# Fitting a helical minibinder to the strands of a VOC domain protein

A binder for this site has to deal with two kinds of chemistry side by side. The target, a VOC domain-containing protein from unclassified Candidatus Dependentiae, presents strands on which aromatic and aliphatic side chains lie close to charged ones. The problem is to cover the greasy surface without stranding those charges.

The target sequence: MTDYGIKVGMLILLQPDIEKAVEFYDKMGFKKRFHIKGQWAEFSVGDVKIGLCPTAQELPEHHTGIVLEIKELKKAYEQLKTEGVHFMNEPQAPEHGIMVSFRDPGNNIMDLYQPTPEKVQEVVDKIKRESQEMASEIADECCGSNRPGSCSDCKCSDECNCVN

The starting design, a 66-residue helical minibinder: SISDLLEPYANKVAAVIGDDPIHTSEFFYKMSLVIDVIDRSNPTDEQIRKIFEKTADDFIAEVRKQ

A model of the two together, with the target as the first chain:
Amino acid sequence: MTDYGIKVGMLILLQPDIEKAVEFYDKMGFKKRFHIKGQWAEFSVGDVKIGLCPTAQELPEHHTGIVLEIKELKKAYEQLKTEGVHFMNEPQAPEHGIMVSFRDPGNNIMDLYQPTPEKVQEVVDKIKRESQEMASEIADECCGSNRPGSCSDCKCSDECNCVN
Amino acid sequence: SISDLLEPYANKVAAVIGDDPIHTSEFFYKMSLVIDVIDRSNPTDEQIRKIFEKTADDFIAEVRKQ
Repeated sequence: MTDYGIKVGMLILLQPDIEKAVEFYDKMGFKKRFHIKGQWAEFSVGDVKIGLCPTAQELPEHHTGIVLEIKELKKAYEQLKTEGVHFMNEPQAPEHGIMVSFRDPGNNIMDLYQPTPEKVQEVVDKIKRESQEMASEIADECCGSNRPGSCSDCKCSDECNCVN
Repeated sequence: SISDLLEPYANKVAAVIGDDPIHTSEFFYKMSLVIDVIDRSNPTDEQIRKIFEKTADDFIAEVRKQ
């Protein structure tokens, strides 16, 4: 495998109304880099640049595939909802995190996501315990039994002389 | 502000490319990289204007070859 050093340079979101989009992403708490009225606005989220590019075309709703991480999603959801942000759903809490989708003024749909790695760890730990308990129970039933010559279903081939 | 210094040259580019999102995003992505260098180099406002002018003029020249 070759490492060509590819990195994300910028994500660009088309906007029919740049000025509305600037207000929206200010509410979202993105860090503004620069803004040329009616022509371009640019924000950053962590190390990633977000460009807002005008379009004359009316755009249908579409999911961009962009997932934005956040620490306190439910708190932000309630505040942003009162500020008029259009959320596609209420926050959902699958095993790996809490997620909600929102739409910006350009009909770009993105996700807010709060990972919950401690919940994933709990699931992994449970599965490992159950697997270990299952293996111990099988060994006890087969090789732990003292029934010479009658273990027809024994799977302990080397240490169990099972004949039917 | 950096936006104030850029605006006249962005307007010059817009007069050539119009509402084309492809050329608009190409220009401003290049300008975003230039601004990263400016932020590290701390040039004077006059030097910034010369840099922005050259960037805009070079872009216009490239568009006109198409």

All structures here were predicted, and each effect came from comparing computed interfaces rather than from measurement. Every variant was built on the best design so far, called the reference, and judged against it.

## A10->E + I35->L

The A10->E + I35->L variant was predicted to associate far less readily than the reference. Binder A10, in helix 1, had rested on target I36, and binder I35, in helix 2, on target F34. The variant had no reliable bound structure. A charge beside a hydrophobic side chain may be costly, but the two mutations cannot be separated.

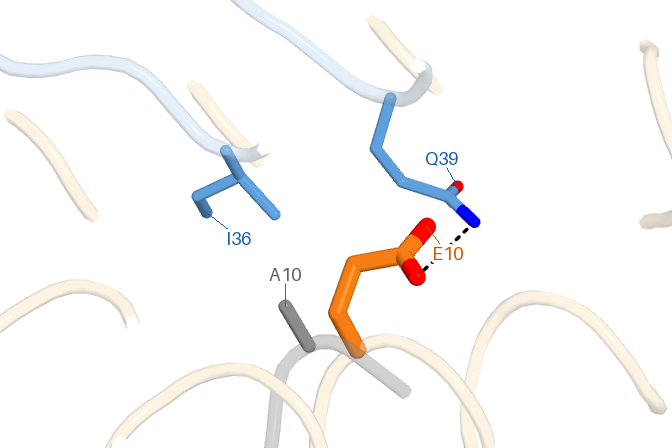
A10->E near target I36 and Q39, with the old side chain gray, the new one orange and target residues blue. Here and below, any dashes link polar atoms that lie close in one sampled model; a bond that most other predictions lack is treated as absent in the text.

## E7->D + F28->L

Our calculations indicated that E7->D + F28->L strongly disfavored complex formation. In helix 1, the shorter aspartate only grazed target I36, which E7 had leaned on. In helix 2, F28 had contacted target F34, I36, Q39 and W40, whereas leucine kept F34 and W40 and shifted toward M10, I12, G51 and C53. Binder N11 also lost its hydrogen bond to target Q39, suggesting a rearranged interface.

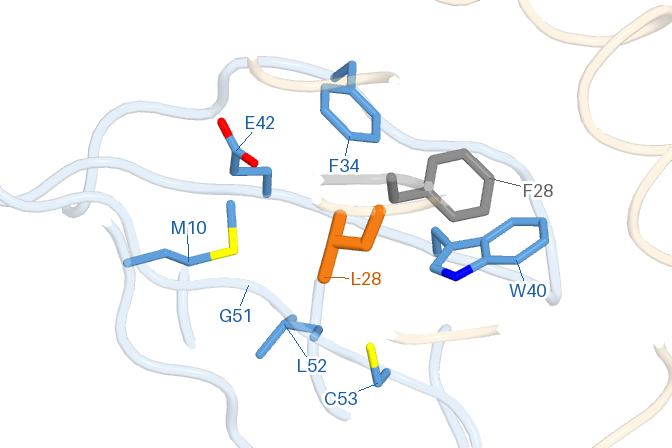
F28->L among target M10, F34, W40 and C53.

## S3->Y + F28->L

As a result of S3->Y + F28->L, much predicted affinity was lost. Binder S3, early in helix 1, had hydrogen-bonded to the backbone of target H35. With that small serine and the F28 ring both replaced, no trustworthy complex emerged.

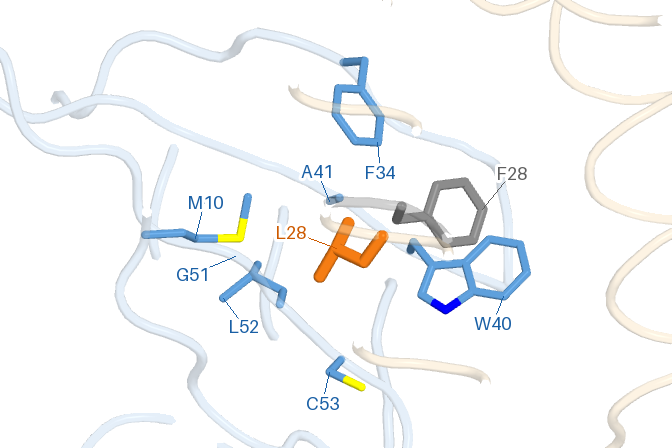
F28->L with target M10, F34, W40 and C53 around it.

## A10->V + L33->F

With A10->V + L33->F, modelled binding went down. Valine reached target Q39 as well as I36, but binder E7 and F28 lost touch with I36, and F28 also left Q39. The branched side chain may have crowded its neighbors away. Binder position 33, in helix 2, only brushed target K49 with either residue.

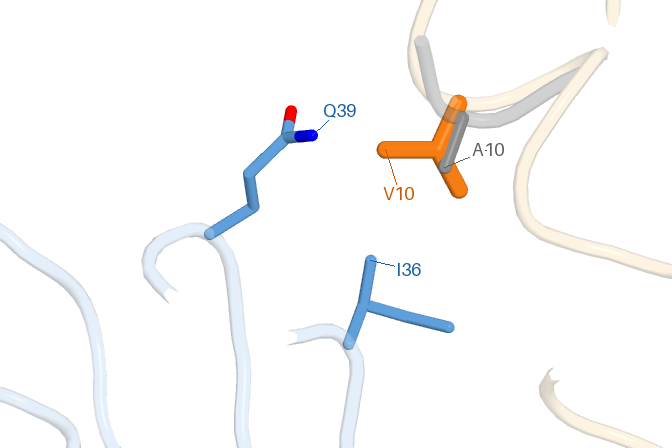
A10->V beside target I36 and Q39.

## S25->W + D36->W

The S25->W + D36->W variant was expected to associate much less readily. In helix 2, S25 had sat against target W40, and D36 had formed salt bridges with target R33 and K49. Tryptophan adds bulk at both positions and cannot supply the negative charge. The binder could not be placed with confidence.

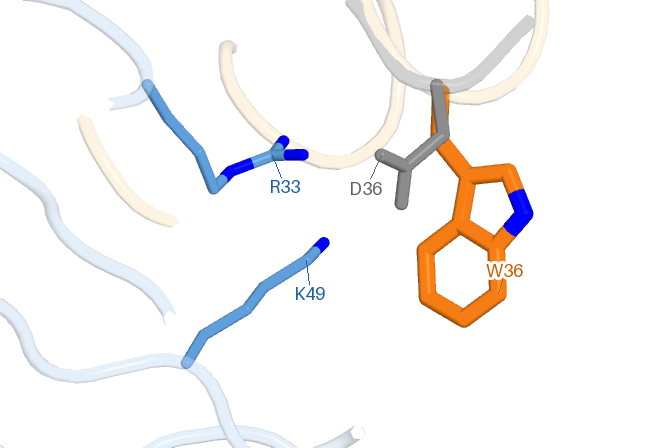
D36->W near target R33 and K49, overlaid on the earlier design's pose.

## S3->H + Y29->I

Calculations showed S3->H + Y29->I heavily disfavoring the complex. Histidine kept the hydrogen bond to the target H35 backbone. In helix 2, however, isoleucine contacted target I12 instead of G9 and M10, where the tyrosine had lain, and binder S32 lost its backbone hydrogen bond to target R33. The flat ring may help seat this helix.

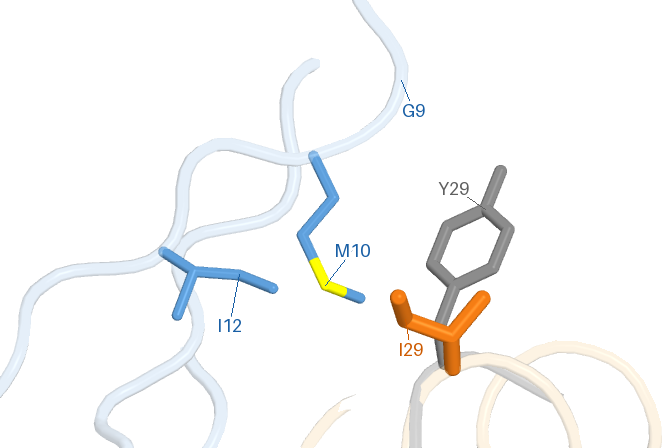
Y29->I near target G9, M10 and I12.

## L6->F + A10->L

L6->F + A10->L brought a large loss of predicted affinity. Binder L6 had spanned target F34 and I36, but phenylalanine touched only I36, as did the leucine at position 10. Binder N11 lost its hydrogen bond and F28 came off target F34. Extra bulk on helix 1 plausibly spoiled the fit.

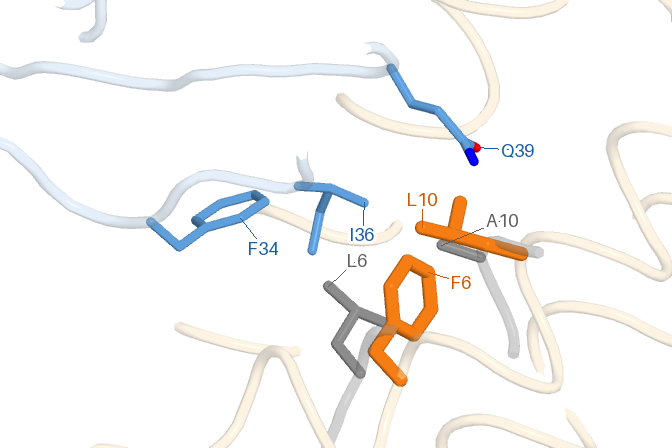
L6->F and A10->L facing target F34, I36 and Q39.

## S25->K + M31->I

Computed binding went up with S25->K + M31->I, and this variant became the reference. Lysine, whose long stem can serve as a hydrophobic surface, kept the contact with target W40 and reached I12. Also in helix 2, isoleucine settled onto target F34, where M31 had made no stable contact. Together these apparently outweighed the loss of binder E7, T24 and Y29 contacts with target I36, C53 and G9, respectively.

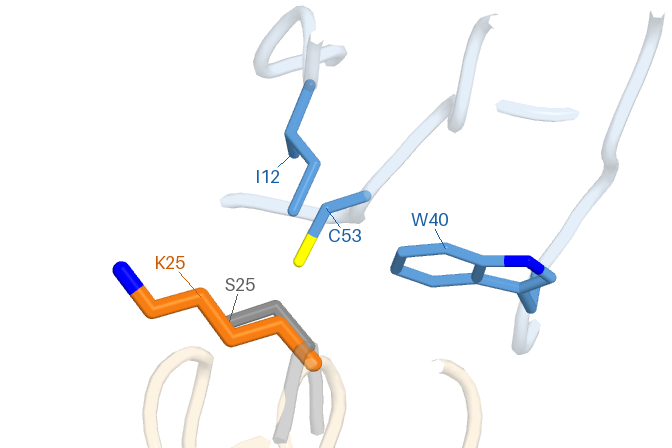
S25->K alongside target I12, W40 and C53.

## A10->M + L33->F

The A10->M + L33->F variant was modelled as associating far less readily than the new reference, and had no dependable bound structure. Binder L33 had hardly touched target K49, while A10 sat directly on target I36. Crowding at position 10 is therefore a reasonable suspect, though it was not isolated.

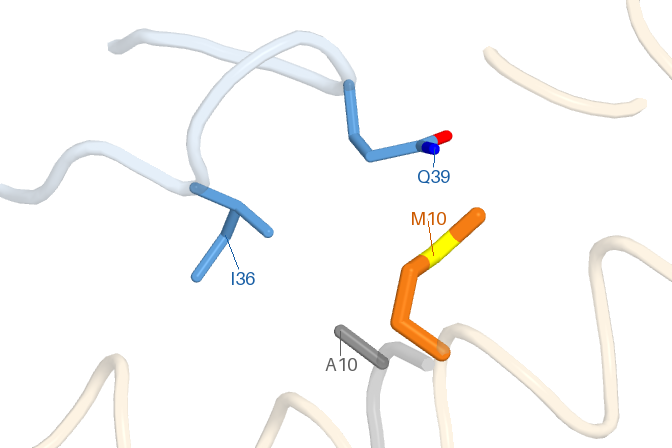
A10->M next to target I36 and Q39.

## A14->Y + S32->G

Our calculations indicated that A14->Y + S32->G disfavored complex formation. In helix 1, tyrosine turned a glancing contact with target Q39 into a fuller one. In helix 2, glycine kept the backbone hydrogen bond to target R33 but lacked the serine hydroxyl that had bonded to R33, E42 and K49. Leaving those charges without that partner probably hurt, and glycine also tends to loosen helices.

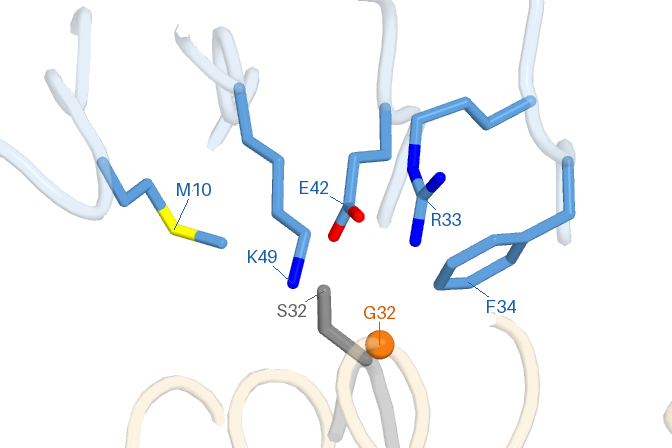
S32->G by target R33, E42 and K49.

## S32->K + L33->F

As a result of S32->K + L33->F, predicted affinity fell steeply, and no credible complex was found. Lysine put a long, positive side chain where serine had fitted among target R33, E42 and K49. Crowding and repulsion are both plausible, though the neighboring phenylalanine may have contributed.

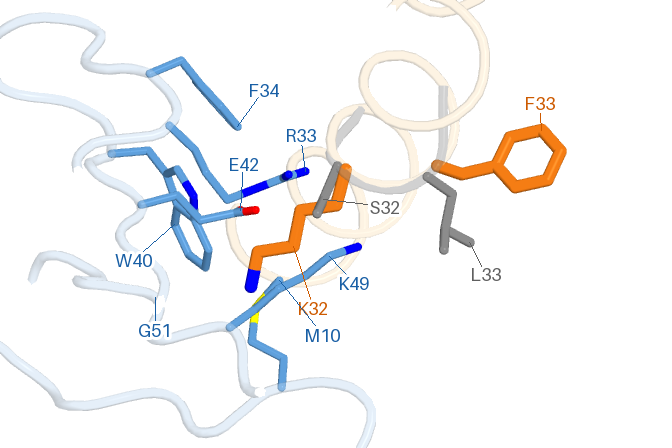
S32->K and L33->F near target R33, E42 and K49, overlaid on the earlier design's pose.

## L6->I + F28->W

With L6->I + F28->W, expected binding dropped. Isoleucine held target I36 but no longer reached F34. Tryptophan retained target F34, I36 and W40 but lost Q39, and binder A10 slipped off I36. Both mutations preserved hydrophobic character, which suggests that shape matters here too.

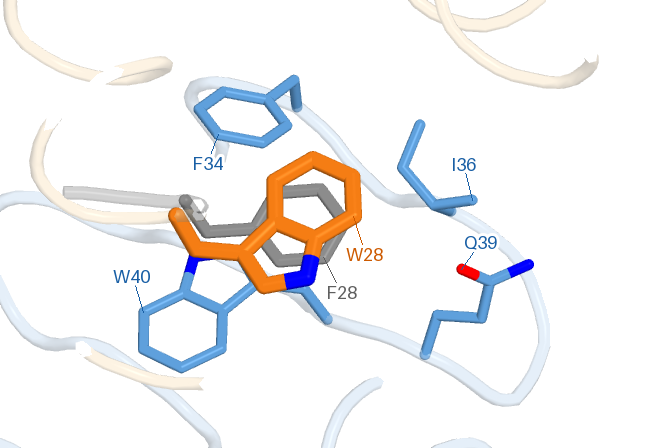
F28->W among target F34, I36, Q39 and W40.

## F28->D + D36->Q

The F28->D + D36->Q variant was predicted to associate far less readily, with no convincing binding mode. Aspartate replaced the ring that had nestled among target F34, I36 and W40, while glutamine removed the charge paired with target R33 and K49. Either mismatch could be responsible.

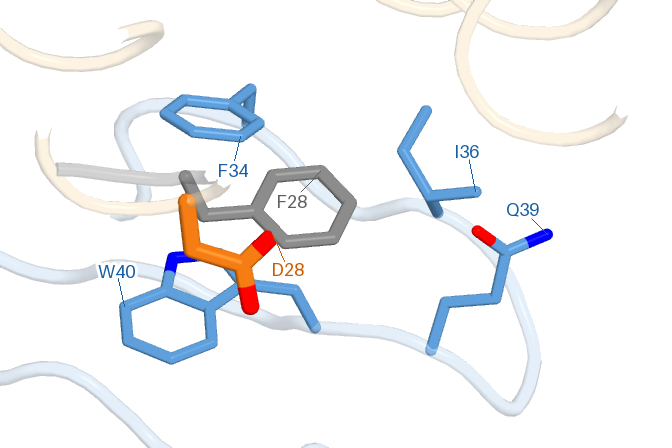
F28->D near target F34, I36, Q39 and W40, overlaid on the earlier design's pose.

## A10->V + I35->W

By our calculations, A10->V + I35->W strongly disfavored the complex. Valine again touched target I36 and Q39, and tryptophan stayed on F34. Yet binder S3 switched its backbone partner from target H35 to K37, L6 left target F34, and K25 left target W40. The larger side chains seem to have nudged the binder out of position.

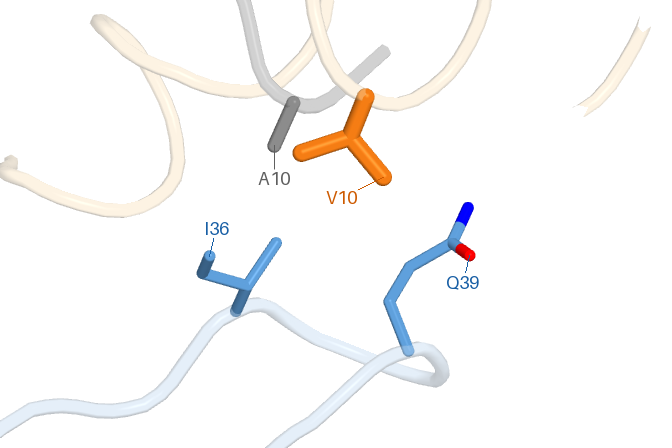
A10->V against target I36 and Q39.

## F28->L + S32->Y

Much computed affinity was lost through F28->L + S32->Y, and the binder's placement became uncertain. This pair removed the ring from the target's hydrophobic patch and put one where a small serine had bonded to its charged cluster, probably compromising both fits.

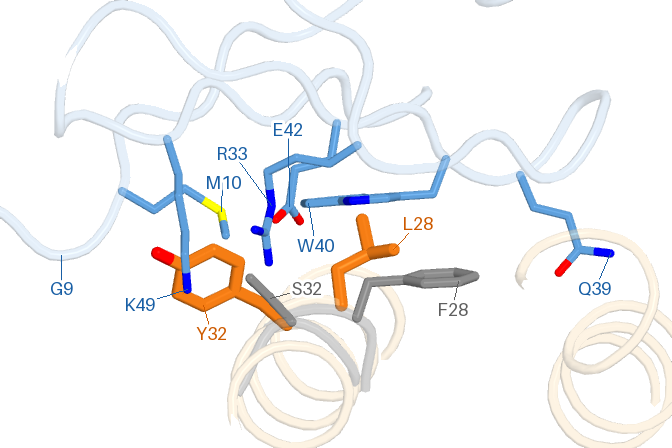
F28->L and S32->Y near target R33, W40, E42 and K49, overlaid on the earlier design's pose.

## S3->V + D36->S

Modelled binding went sharply down with S3->V + D36->S. Valine traded the hydrogen bond to target H35 for contact with I36, which binder A10 lost. Serine still hydrogen-bonded to target R33 and K49, but neutral bonds may be a poor substitute for salt bridges. Renewed contact between binder T24 and target C53 did not compensate.

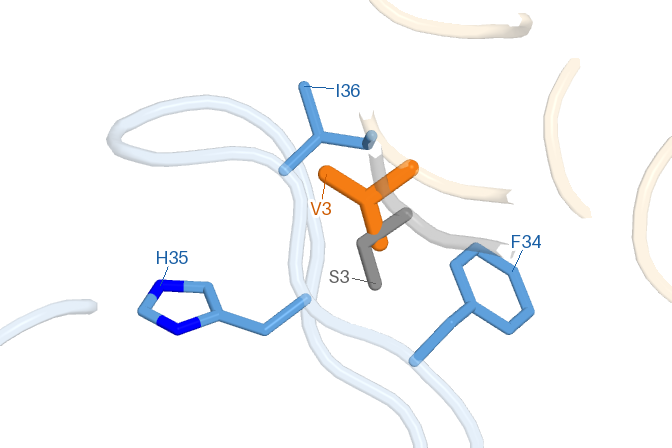
S3->V near target F34, H35 and I36.

## Y29->I + D36->G

The Y29->I + D36->G variant was expected to associate far less readily. Isoleucine only skimmed target M10 and I12, where tyrosine had rested on M10. Glycine gave up the salt bridges, and binder S32 lost its hydrogen bond to target K49. Helix 2 thus shed both polar and nonpolar contacts.

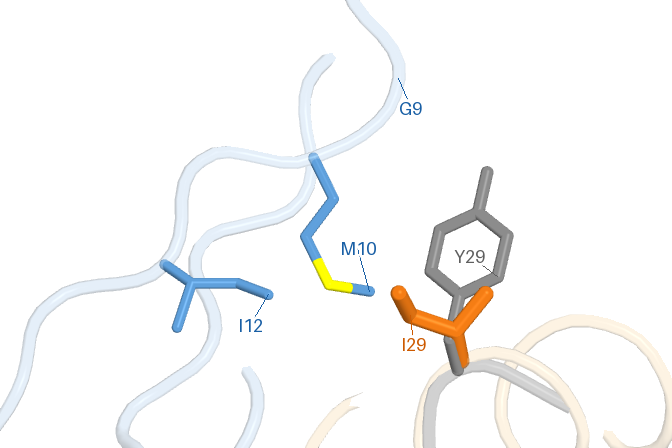
Y29->I beside target G9, M10 and I12.

## P21->E + K25->M

Our calculations indicated that P21->E + K25->M favored complex formation, making this variant the reference. Near the start of helix 2, proline had only grazed target C53 and P54. Glutamate lay against the target's loop residue T55 and hydrogen-bonded to it and to Q57. Methionine kept target I12 and exchanged W40 for C53, which binder T24 also regained. New polar bonds and an uncharged side chain on a greasy surface could both have helped.

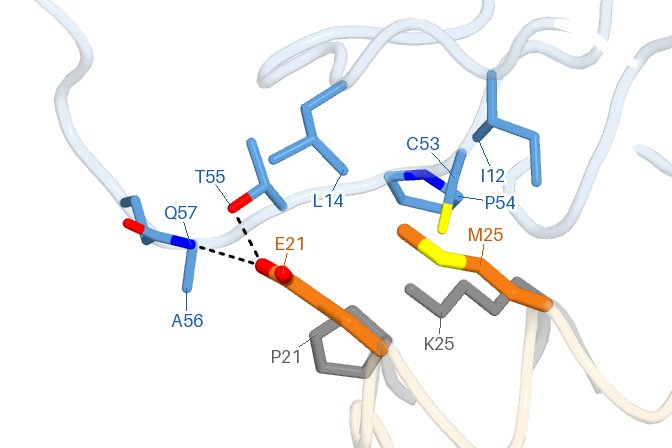
P21->E and K25->M with target I12, C53, T55 and Q57.

## N42->H + T55->V

With N42->H + T55->V, predicted binding stayed about where it was, so the reference was kept. Neither binder position, 42 in a loop or 55 in helix 3, made stable contact with the target before or after mutation.

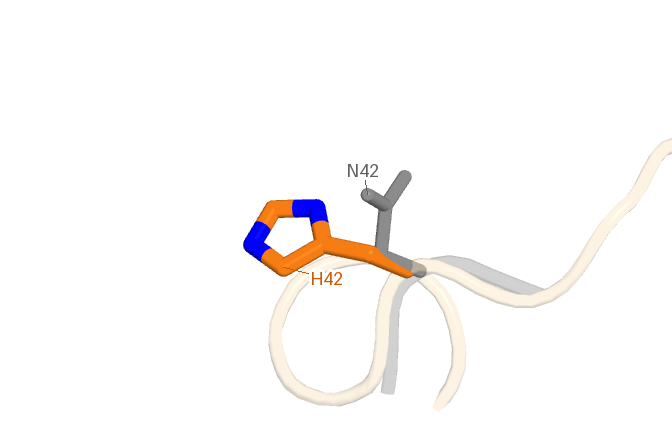
N42->H, with no target residue close enough to be drawn.

## What this target wants from a binder

The best design was the P21->E + K25->M variant, which also carried M31->I. Its interface was modelled with confidence, and it was predicted to bind far better than the starting design.

Its sequence: SISDLLEPYANKVAAVIGDDEIHTMEFFYKISLVIDVIDRSNPTDEQIRKIFEKTADDFIAEVRKQ

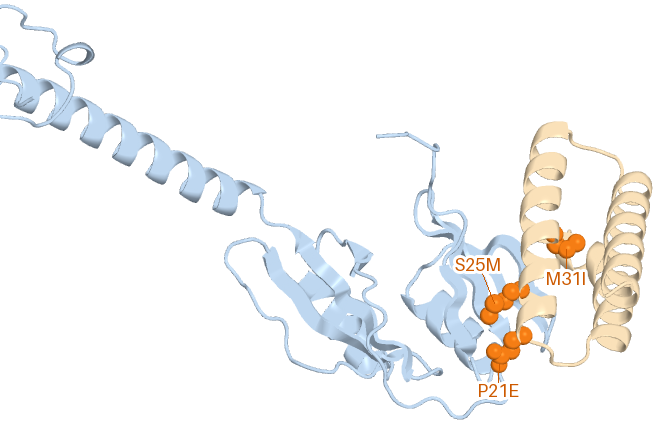
The final complex, with the target pale blue, the binder pale orange and side chains that differ from the start as orange spheres.

The predictions favor closely fitted hydrophobic side chains over the target's strands. Binder F28 covers target F34, I36 and W40, supported by L6, I31 and I35 on F34 and a small A10 on I36. Binder Y29 lies on target M10, while a long, flexible M25 reaches target I12 and C53.

Around that core, they favor specific polar partners: a small hydroxyl at binder position 32 for target R33, E42 and K49, a carboxylate at 36 for R33 and K49, and glutamate at 21 for the target's T55 and Q57. Binder S3 and N11 add hydrogen bonds to the target H35 backbone and Q39.

The predictions argue against enlarging binder A10, replacing F28, Y29 or S32, and removing the charge of D36. Because mutations always came in pairs, these preferences are inferences from recurring patterns rather than isolated effects.